# Side-chain swaps in a nanobody designed against a PspA-associated domain

The target was a PspA-associated domain-containing protein from Actinomycetes, and the sequence used may represent a single domain. The starting nanobody (VHH) sat on a largely acidic site, where aspartates and glutamates lay among nonpolar residues on strands, loops and a helix.

Target sequence: MIVRILGEGQWRIDDAVRAELNSLDDEVEAAVRADDSERLGVALSRLHDRVRAIGAELPLDELADSDLILPETDASLAEVRALLSESGEGLIPD

Starting nanobody: QVQLQESGGGLVQAGGSLRLSCAVSGSTSRIVETDWYRQAPGKQRELVASLYSLGRTKYADSVKGRFTITRDNAKNTVYLQMNSLKPEDTAVYYCHAVELIPGRPRGARHYWGQGTQVTVSS

Here is the predicted structure of the unmutated complex.
């Protein structure tokens, strides 16, 4: 699957690790539900660090359509909440 | 469905300024990010500036304090104000947009303009 971190880039990620990414995404959603911006920052950093670590980064001039978009690292609670509203029930599809 | 058209490139002296425009046409309601990229000959394309849907901005370190990305919603146009230009800013500048796909709430489409040349002479 192709995952974009908004404002940063795109990574090709093996579908076999989807469950791990969903677990990290659940923590992002939990932080938003708790209205906890410090917890959100930690959860986003962990999710992004894992994407960067396991993904193969795509060249910026070869950007493909994304299967999944993730919020930018410094996104506020309001920005993540807006993205979740538009994206459905989470940041990572089932 | 979204079309991007850049303008405002040209030749400028070092230390000068240019303002690039990206006219956005088509349905824009699901655009979550608009960016400027640049690519110099023989180099990889690099992200220059980003504008998110709620108005927050981000810049590459190489252009911070010199470039400003803004949006005019009435004109559906995104601008890149480039000040204190250096010869190393010489590149083709590309407008880019990220649109959420209707009916696919987790997917996104990417759109590119055709690019506009900026040349900074010493």
């Amino acid at each position: 699957m192709i995952v974009r971190i908004l404002g940063e880039g795109q990574w090709r990620i093996d579908d076999a690790v989807r469950a791990e990414l969903n677990s990290l995404d659940d923590e992002v959603e939990a932080a938003v539900r708790a209205d906890d911006s410090e917890r959100l920052g930690v959860a986003l950093s962990r999710l992004h660090d894992r994407v960067r670590a396991i993904g193969a980064e795509l060249p910026l001039d070869e950007l493909a359509d994304s299967d999944l978009i993730l919020p930018e690292t410094d996104a506020s609670l309001a920005e993540v909440r807006a993205l979740l509203s538009e994206s459905g029930e989470g940041l990572i599809p089932d | 469905q979204v079309q991007l058209q850049e303008s405002g490139g040209g030749l400028v002296q070092a230390g000068g300024s240019l303002r690039l425009s990206c006219a956005v046409s088509g349905s824009t309601s699901r655009i979550v990010e608009t960016d400027w990229y640049r690519q110099a000959p023989g180099k990889q394309r690099e992200l220059v500036a980003s504008l998110y849907s709620l108005g927050r901005t981000k810049y590459a370190d190489s252009v911070k304090g010199r470039f400003t990305i803004t949006r005019d919603n009435a004109k559906n146009t995104v601008y890149l104000q480039m000040n204190s230009l250096k010869p190393e800013d010489t590149a083709v500048y590309y407008c880019h947009a990220v649109e959420l796909i209707p009916g696919r709430p987790r997917g996104a489409r990417h759109y590119w303009g055709q690019g506009t040349q900026v040349t900074v002479s010493s």

All structures and outcomes came from computational prediction, and none was measured in the laboratory. Residues were numbered sequentially along each chain, without an antibody numbering scheme.

All three binding loops of the nanobody met the target in the starting model. CDR1 formed salt bridges with target Arg4 and Glu86, CDR2 formed others with target Glu72 and Glu79, and CDR3 ran along the target from Leu63 to Ile69. A script chose the swaps, and each variant was built on the best design so far and compared with it.

Variant 1. Glu33→Ile in CDR1 was combined with Ala108→Ser in CDR3. The glutamate had formed a salt bridge with target Arg4, touched Leu6 and hydrogen-bonded to the Gly7 backbone, while the alanine had shared a backbone hydrogen bond with target Ser66. The modeled complex suggested that the pair left binding about unchanged, and the starting design was retained. The isoleucine kept only the contact with target Leu6, whereas the serine added hydrogen bonding to target Ser66 and touched Ile69. Loss and gain may have canceled, but neither swap was tested alone.

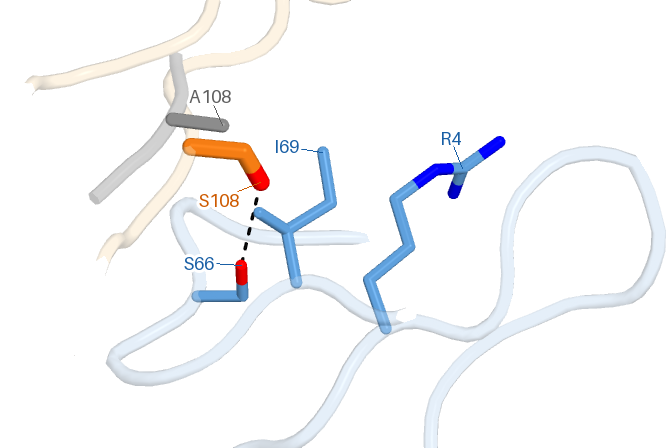
Binder Ala108→Ser is shown with the old side chain in gray, the new one in orange, and target Arg4, Ser66 and Ile69 in blue. The close-ups each come from a single predicted structure, whose polar contacts are dashed; the text goes by what most predictions agree on, which may be fewer bonds.

Variant 2. Leu100→Met replaced a CDR3 residue that had rested against target Ile69 and Glu86. With this swap in place, the binder was predicted to underperform the starting design by a wide margin. The complex could not be modeled reliably, so no contacts were available to explain the result.

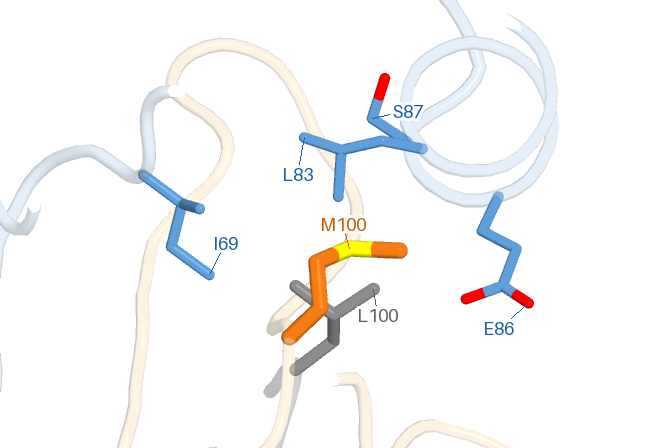
Binder Leu100→Met is shown with target Ile69, Leu83, Glu86 and Ser87.

Variant 3. Arg106→Leu removed the charge from a CDR3 residue that had lain against target Leu68. The binder bearing it was predicted to engage the target about as tightly as the starting design, and the swap was not kept. The leucine made a backbone hydrogen bond with target Ile69 and touched Leu83, Glu86 and Ser87. The arginine had formed no salt bridge in this design, which may explain why its charge was dispensable here.

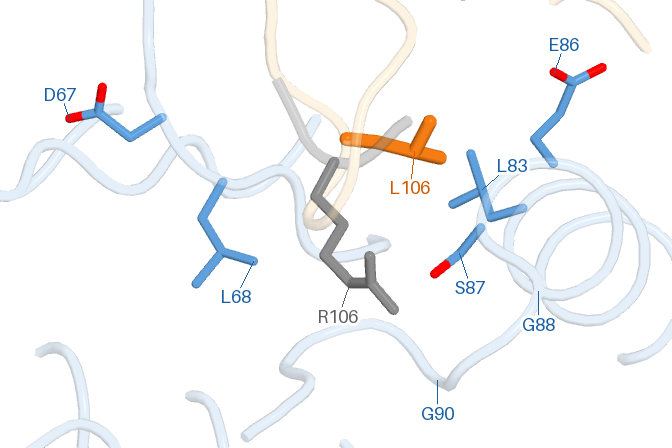
Binder Arg106→Leu is shown with target residues including Leu68, Leu83, Glu86 and Ser87.

Variant 4. Arg104→His altered a CDR3 residue that had only grazed target Asp67. After this swap, the complex was expected to form about as readily as before, so the starting design stood. The histidine likewise just brushed that aspartate, suggesting that the position contributed little in this pose.

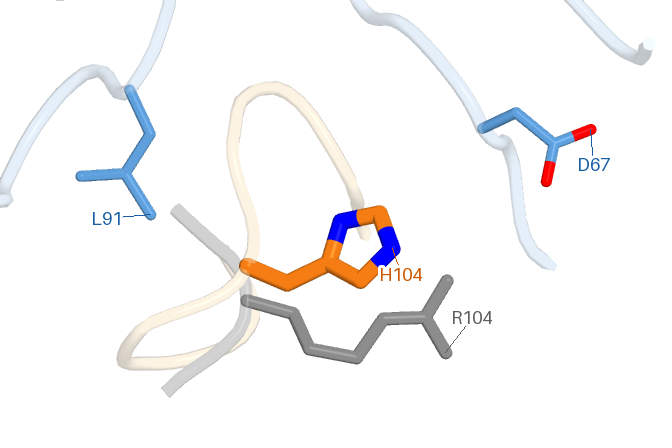
Binder Arg104→His is shown with target Asp67 and Leu91.

Variant 5. Leu54→Trp enlarged a CDR2 side chain that had sat against Ala78 and Glu79 on the target helix. Judged against the starting design, the variant's predicted hold on the target was looser. The tryptophan touched target Glu79, Ala82 and Leu83 but left Ala78, and new polar contacts appeared nearby. The bulky ring may have fitted the helix less well than leucine despite its longer reach.

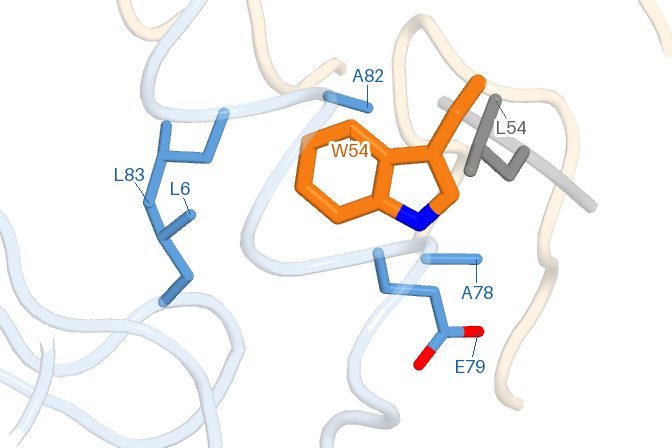
Binder Leu54→Trp is shown with target Leu6, Ala78, Glu79, Ala82 and Leu83.

Variant 6. Tyr52→Gly in CDR2 was paired with Leu100→Met in CDR3. The tyrosine had covered target Leu6, Gly7 and Glu72, and the leucine had touched target Ile69 and Glu86. With both applied, predicted binding was reduced relative to the starting design. The glycine made no lasting contact, while the methionine kept the leucine's partners. Losing the aromatic ring was a plausible cost, but the methionine alone had already done poorly, so the decline could not be assigned to the glycine.

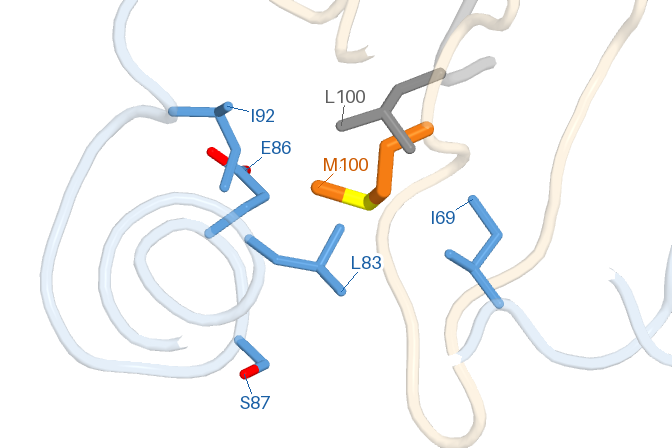
Binder Leu100→Met is shown with target Ile69, Leu83, Glu86, Ser87 and Ile92.

Variant 7. Gly107→Leu added a side chain where CDR3 had passed lightly over target Ser66 and Asp67. The modeled complex suggested looser binding than with the starting design. The leucine lay against target Asp67, a charged and probably poor partner for a nonpolar group. The loop may also have needed the backbone freedom of glycine.

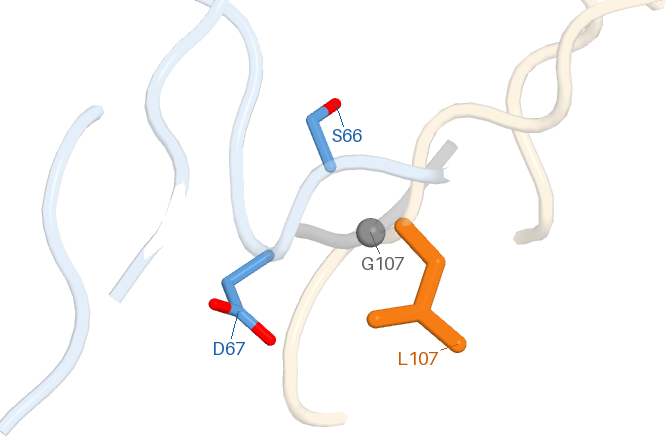
Binder Gly107→Leu is shown with target Ser66 and Asp67.

Variant 8. Arg104→Glu reversed the charge of the CDR3 residue that had skimmed target Asp67. With this swap in place, the binder roughly matched the starting design in the prediction and did not replace it. The glutamate had no persistent contact with the target, and so probably escaped most of the repulsion expected between two acids.

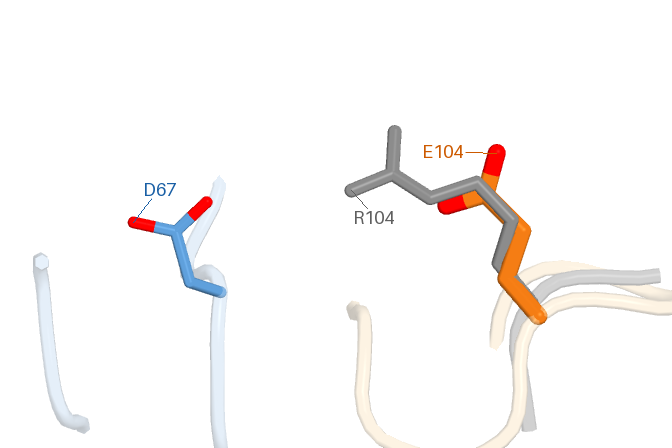
Binder Arg104→Glu is shown with target Asp67.

Variant 9. Leu100→Arg put a positive charge in CDR3 where the leucine had met target Ile69 and Glu86. The resulting binder was computed to engage the target about as tightly as the starting design, which was retained. The arginine touched target Glu86 without a salt bridge and left Ile69, while binder Arg104 gained a salt bridge with target Asp67. These changes may have balanced, though they did not explain why arginine was tolerated where methionine was not.

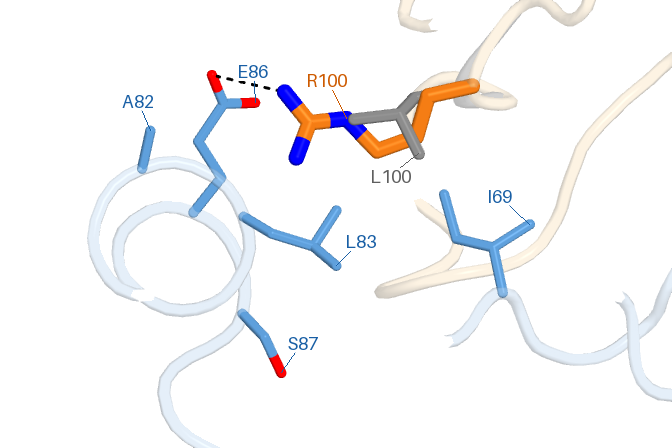
Binder Leu100→Arg is shown with target Ile69, Ala82, Leu83, Glu86 and Ser87.

Variant 10. Leu54→Asn placed a polar group at the CDR2 position that had touched target Ala78 and Glu79. The complex was expected to form less readily than that of the starting design. The asparagine hydrogen-bonded to target Glu79 but, like tryptophan, lost Ala78. Both results suggested that the nonpolar fit of leucine against the helix was worth more than the contacts that replaced it.

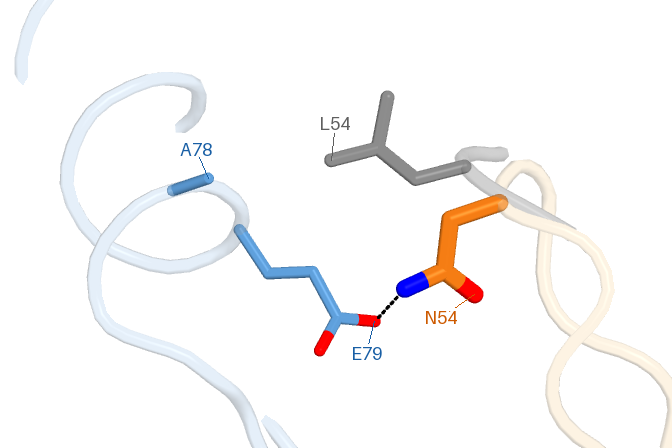
Binder Leu54→Asn is shown with target Ala78 and Glu79.

Variant 11. Tyr52→Phe removed the hydroxyl from the CDR2 ring that had covered target Leu6, Gly7 and Glu72. Judged against the starting design, the variant's predicted hold was firmer, and it became the best design so far. The phenylalanine kept the same partners, and binder Arg104 gained a salt bridge with target Asp67. The ring probably supplied the useful packing, while the hydroxyl may have carried a cost for shedding water at the interface.

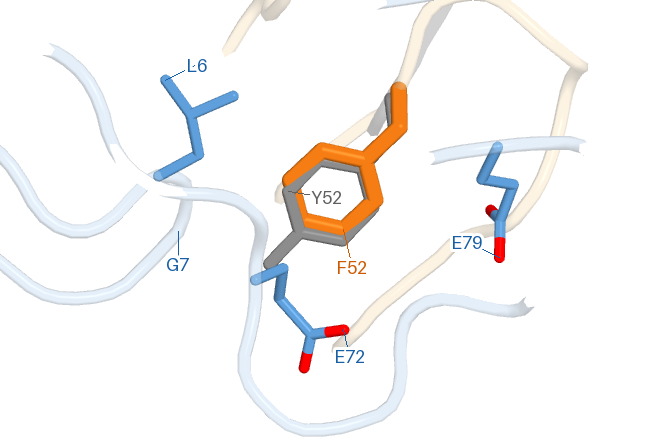
Binder Tyr52→Phe is shown with target Leu6, Gly7, Glu72 and Glu79.

Variant 12. Thr34→Ile in CDR1 and Ser53→Ile in CDR2 replaced small polar residues that had made no stable contact with the target. With both applied, predicted binding was enhanced over the best design so far, and they were carried forward with Phe52. Binder Ile34 met Leu91 and Ile92 in the target's C-terminal tail, and binder Ile53 met Glu79, Ala82 and Leu83 on the target helix. Binder Arg30 also gained hydrogen bonds to the backbone of target Ser85 and Gly88, and binder Ile31 paired its backbone with that of target Leu91. Burial of nonpolar surface and anchoring of the tail probably helped, although neither swap could be credited separately.

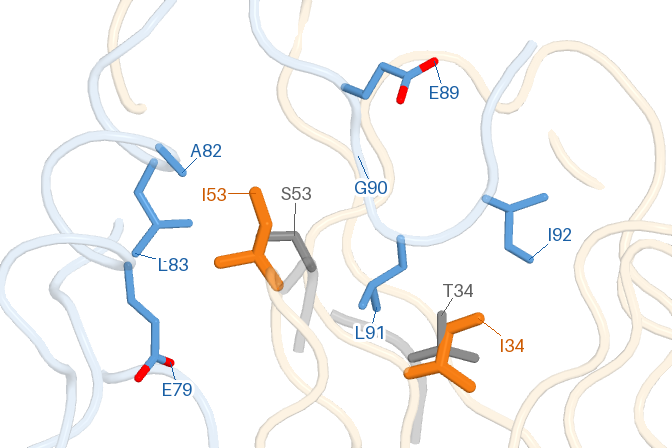
Binder Ser53→Ile and Thr34→Ile are shown with target residues including Glu79, Ala82, Leu83, Leu91 and Ile92.

Variant 13. Ser50→His and Arg56→Asn were made together in CDR2. The serine had only brushed target Gly7, whereas the arginine had formed salt bridges with target Glu72 and Glu79 and touched Asp74. The modeled complex suggested that the pair loosened binding relative to the best design so far. The histidine hydrogen-bonded to the backbone of target Gly7, and the asparagine to both glutamates. Trading salt bridges for neutral hydrogen bonds on an acidic patch was a likely cost, though the histidine may have contributed.

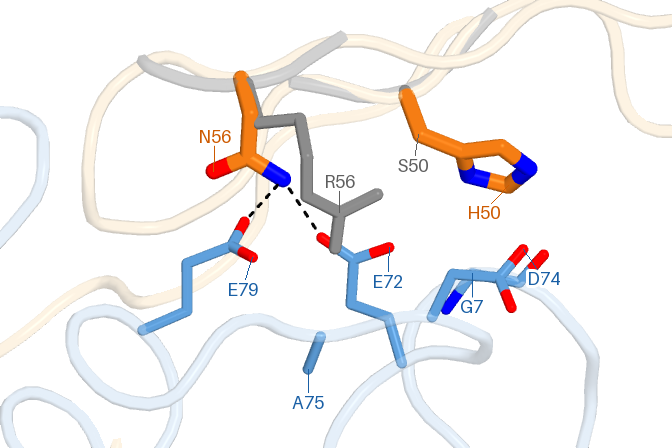
Binder Arg56→Asn and Ser50→His are shown with target Gly7, Glu72, Asp74, Ala75 and Glu79.

Variant 14. His110→Thr shortened a CDR3 side chain that had by then lain against target Arg4 and hydrogen-bonded to Gln10 and the Ala64 backbone. With this swap in place, the binder was predicted to outperform the best design so far, and the swap was kept. The threonine only grazed target Arg4 and Glu62, and binder Glu33 and Asp35 lost their salt bridges with target Arg4. Meanwhile, binder Lys58 gained a salt bridge with target Asp74, and binder Arg30 and Ile101 reached target Gly90 and Asp65, respectively. The smaller residue may have let the binder settle better elsewhere, but the contacts gave no clear explanation.

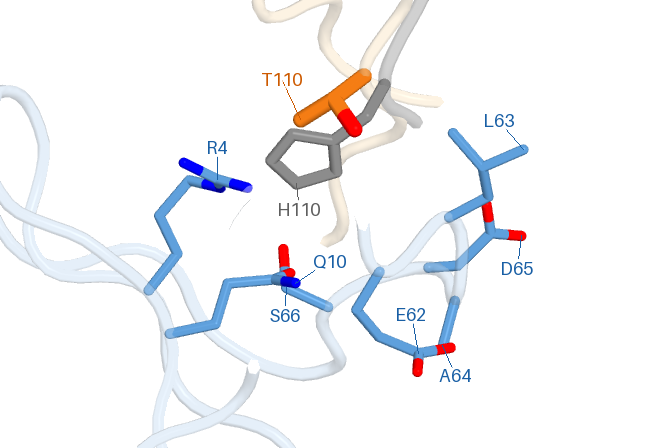
Binder His110→Thr is shown with target residues including Arg4, Gln10, Glu62 and Ala64.

Variant 15. Ile101→Leu moved the branch point of a CDR3 side chain that had touched target Asp65. The binder bearing it was predicted to engage the target about as tightly as the best design so far, and the swap was not adopted. The leucine kept the same contact, suggesting that the exact branching mattered little.

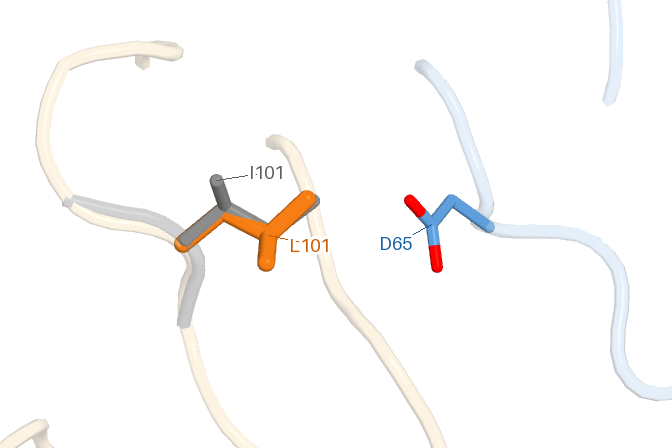
Binder Ile101→Leu is shown with target Asp65.

Variant 16. Ser27→Thr and Glu33→Arg were combined in CDR1. The serine had been in marginal contact with target Asp94, and the glutamate had hydrogen-bonded to the backbone of target Gly7. After both swaps, the complex was expected to form far less readily than that of the best design so far. The threonine made no lasting contact, while the arginine lost the hydrogen bond, touched target Leu6 and formed a salt bridge with Glu72. Binder Arg56 lost its own bridge to that glutamate, and binder Phe52 left target Gly7. The new arginine may have competed with CDR2 for space and partners, although it was not tested alone.

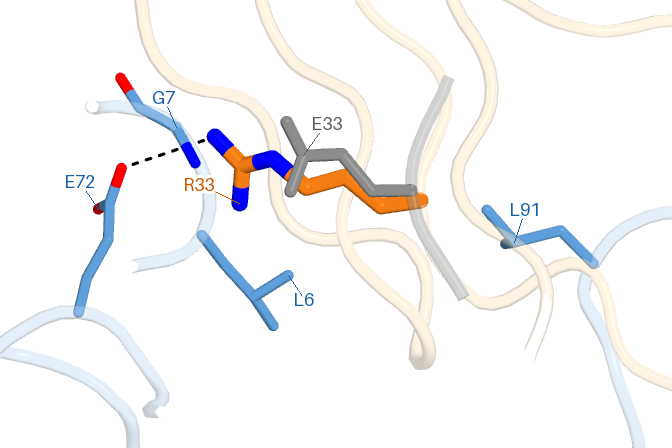
Binder Glu33→Arg is shown with target Leu6, Gly7, Glu72 and Leu91.

Variant 17. Arg106→Phe replaced a CDR3 arginine that by then formed salt bridges with target Asp25 and Glu29, hydrogen-bonded to the Ile69 backbone, and lay against Leu68, Ile69 and Leu84. Judged against the best design so far, the variant's modeled hold was looser. The phenylalanine kept only the backbone pairing with target Ile69 and the contact with Leu84. Loss of the salt bridges was the likely cause, consistent with leucine having been tolerated before they formed.

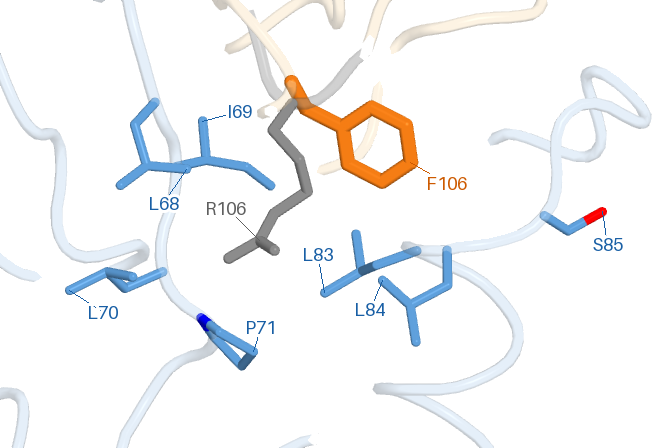
Binder Arg106→Phe is shown with target residues including Leu68, Ile69, Leu70 and Leu84.

Variant 18. Ile34→Val trimmed the CDR1 side chain that had rested on target Ile92. With this swap applied, predicted binding was roughly maintained, and the best design so far kept its isoleucine. The valine only brushed target Leu91, but binder Ile31 picked up the contact with target Ile92, which may have compensated.

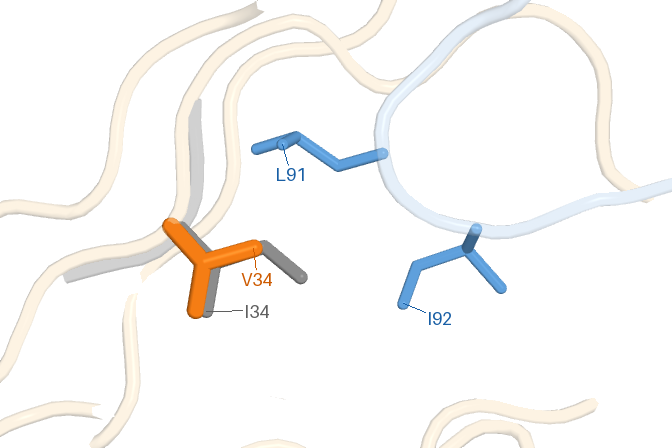
Binder Ile34→Val is shown with target Leu91 and Ile92.

Variant 19. Leu100→Phe and Arg106→Lys were combined in CDR3. The leucine had touched target Ile69, and the arginine had bridged to target Asp25 and Glu29 while contacting Leu68, Ile69 and Leu84. The modeled complex suggested much looser binding than with the best design so far. The phenylalanine touched target Ile69 and Leu83. The lysine kept the salt bridges and backbone pairing, but lost the packing against target Leu68 and Ile69 and the side-chain hydrogen bond to the Ile69 backbone. Crowding by the ring, loss of arginine's flat guanidinium group, or both may have been responsible.

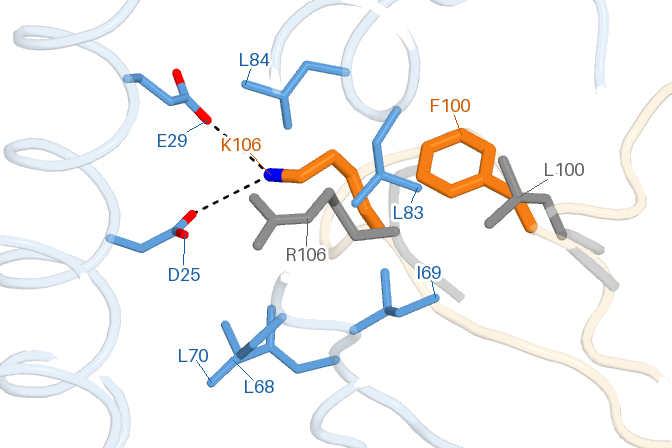
Binder Arg106→Lys and Leu100→Phe are shown with target residues including Asp25, Glu29, Leu68, Ile69, Leu83 and Leu84.

The best design overall was variant 14, which carried Thr34→Ile, Tyr52→Phe, Ser53→Ile and His110→Thr. It was predicted to bind far better than the starting nanobody, and its interface was modeled with confidence.

Final nanobody: QVQLQESGGGLVQAGGSLRLSCAVSGSTSRIVEIDWYRQAPGKQRELVASLFILGRTKYADSVKGRFTITRDNAKNTVYLQMNSLKPEDTAVYYCHAVELIPGRPRGARTYWGQGTQVTVSS

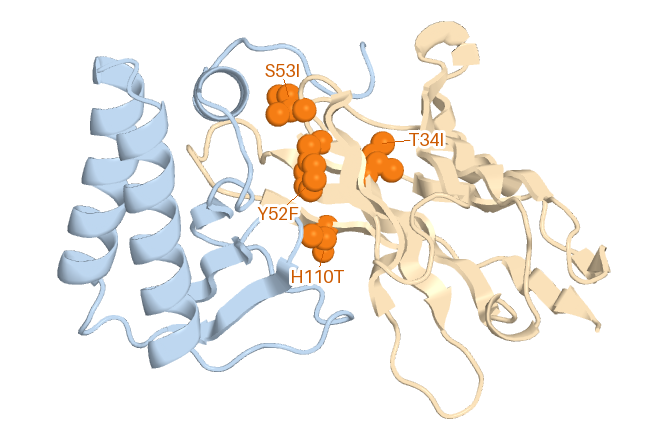
The whole final complex is shown with the target in pale blue, the binder in pale orange, and the side chains that differ from the start as orange spheres.

Taken together, the predictions favored a binder that covered the target's nonpolar patches with moderately sized hydrophobic side chains. These included binder Phe52 over target Gly7 and Glu72, binder Ile53 and Leu54 against the target helix, and isoleucine or valine at binder position 34 near the target's tail. Binder Arg30 and Ile31 added hydrogen bonds to the backbone of that tail. Positive charges met the surrounding acids, with binder Arg56 and Lys58 facing target Glu72, Asp74 and Glu79, and binder Arg106 reaching target Asp25 and Glu29. Elsewhere in CDR3, the models preferred glycine to leucine at 107 and threonine to histidine at 110, and tolerated the swaps tried at 101 and 104.

The predictions disfavored tryptophan or asparagine at binder position 54, methionine at 100, and a nonpolar ring at 106 once its salt bridges had formed. With less certainty, because these swaps came in pairs, they also argued against arginine at 33, histidine at 50, glycine at 52, asparagine at 56, phenylalanine at 100 and lysine at 106.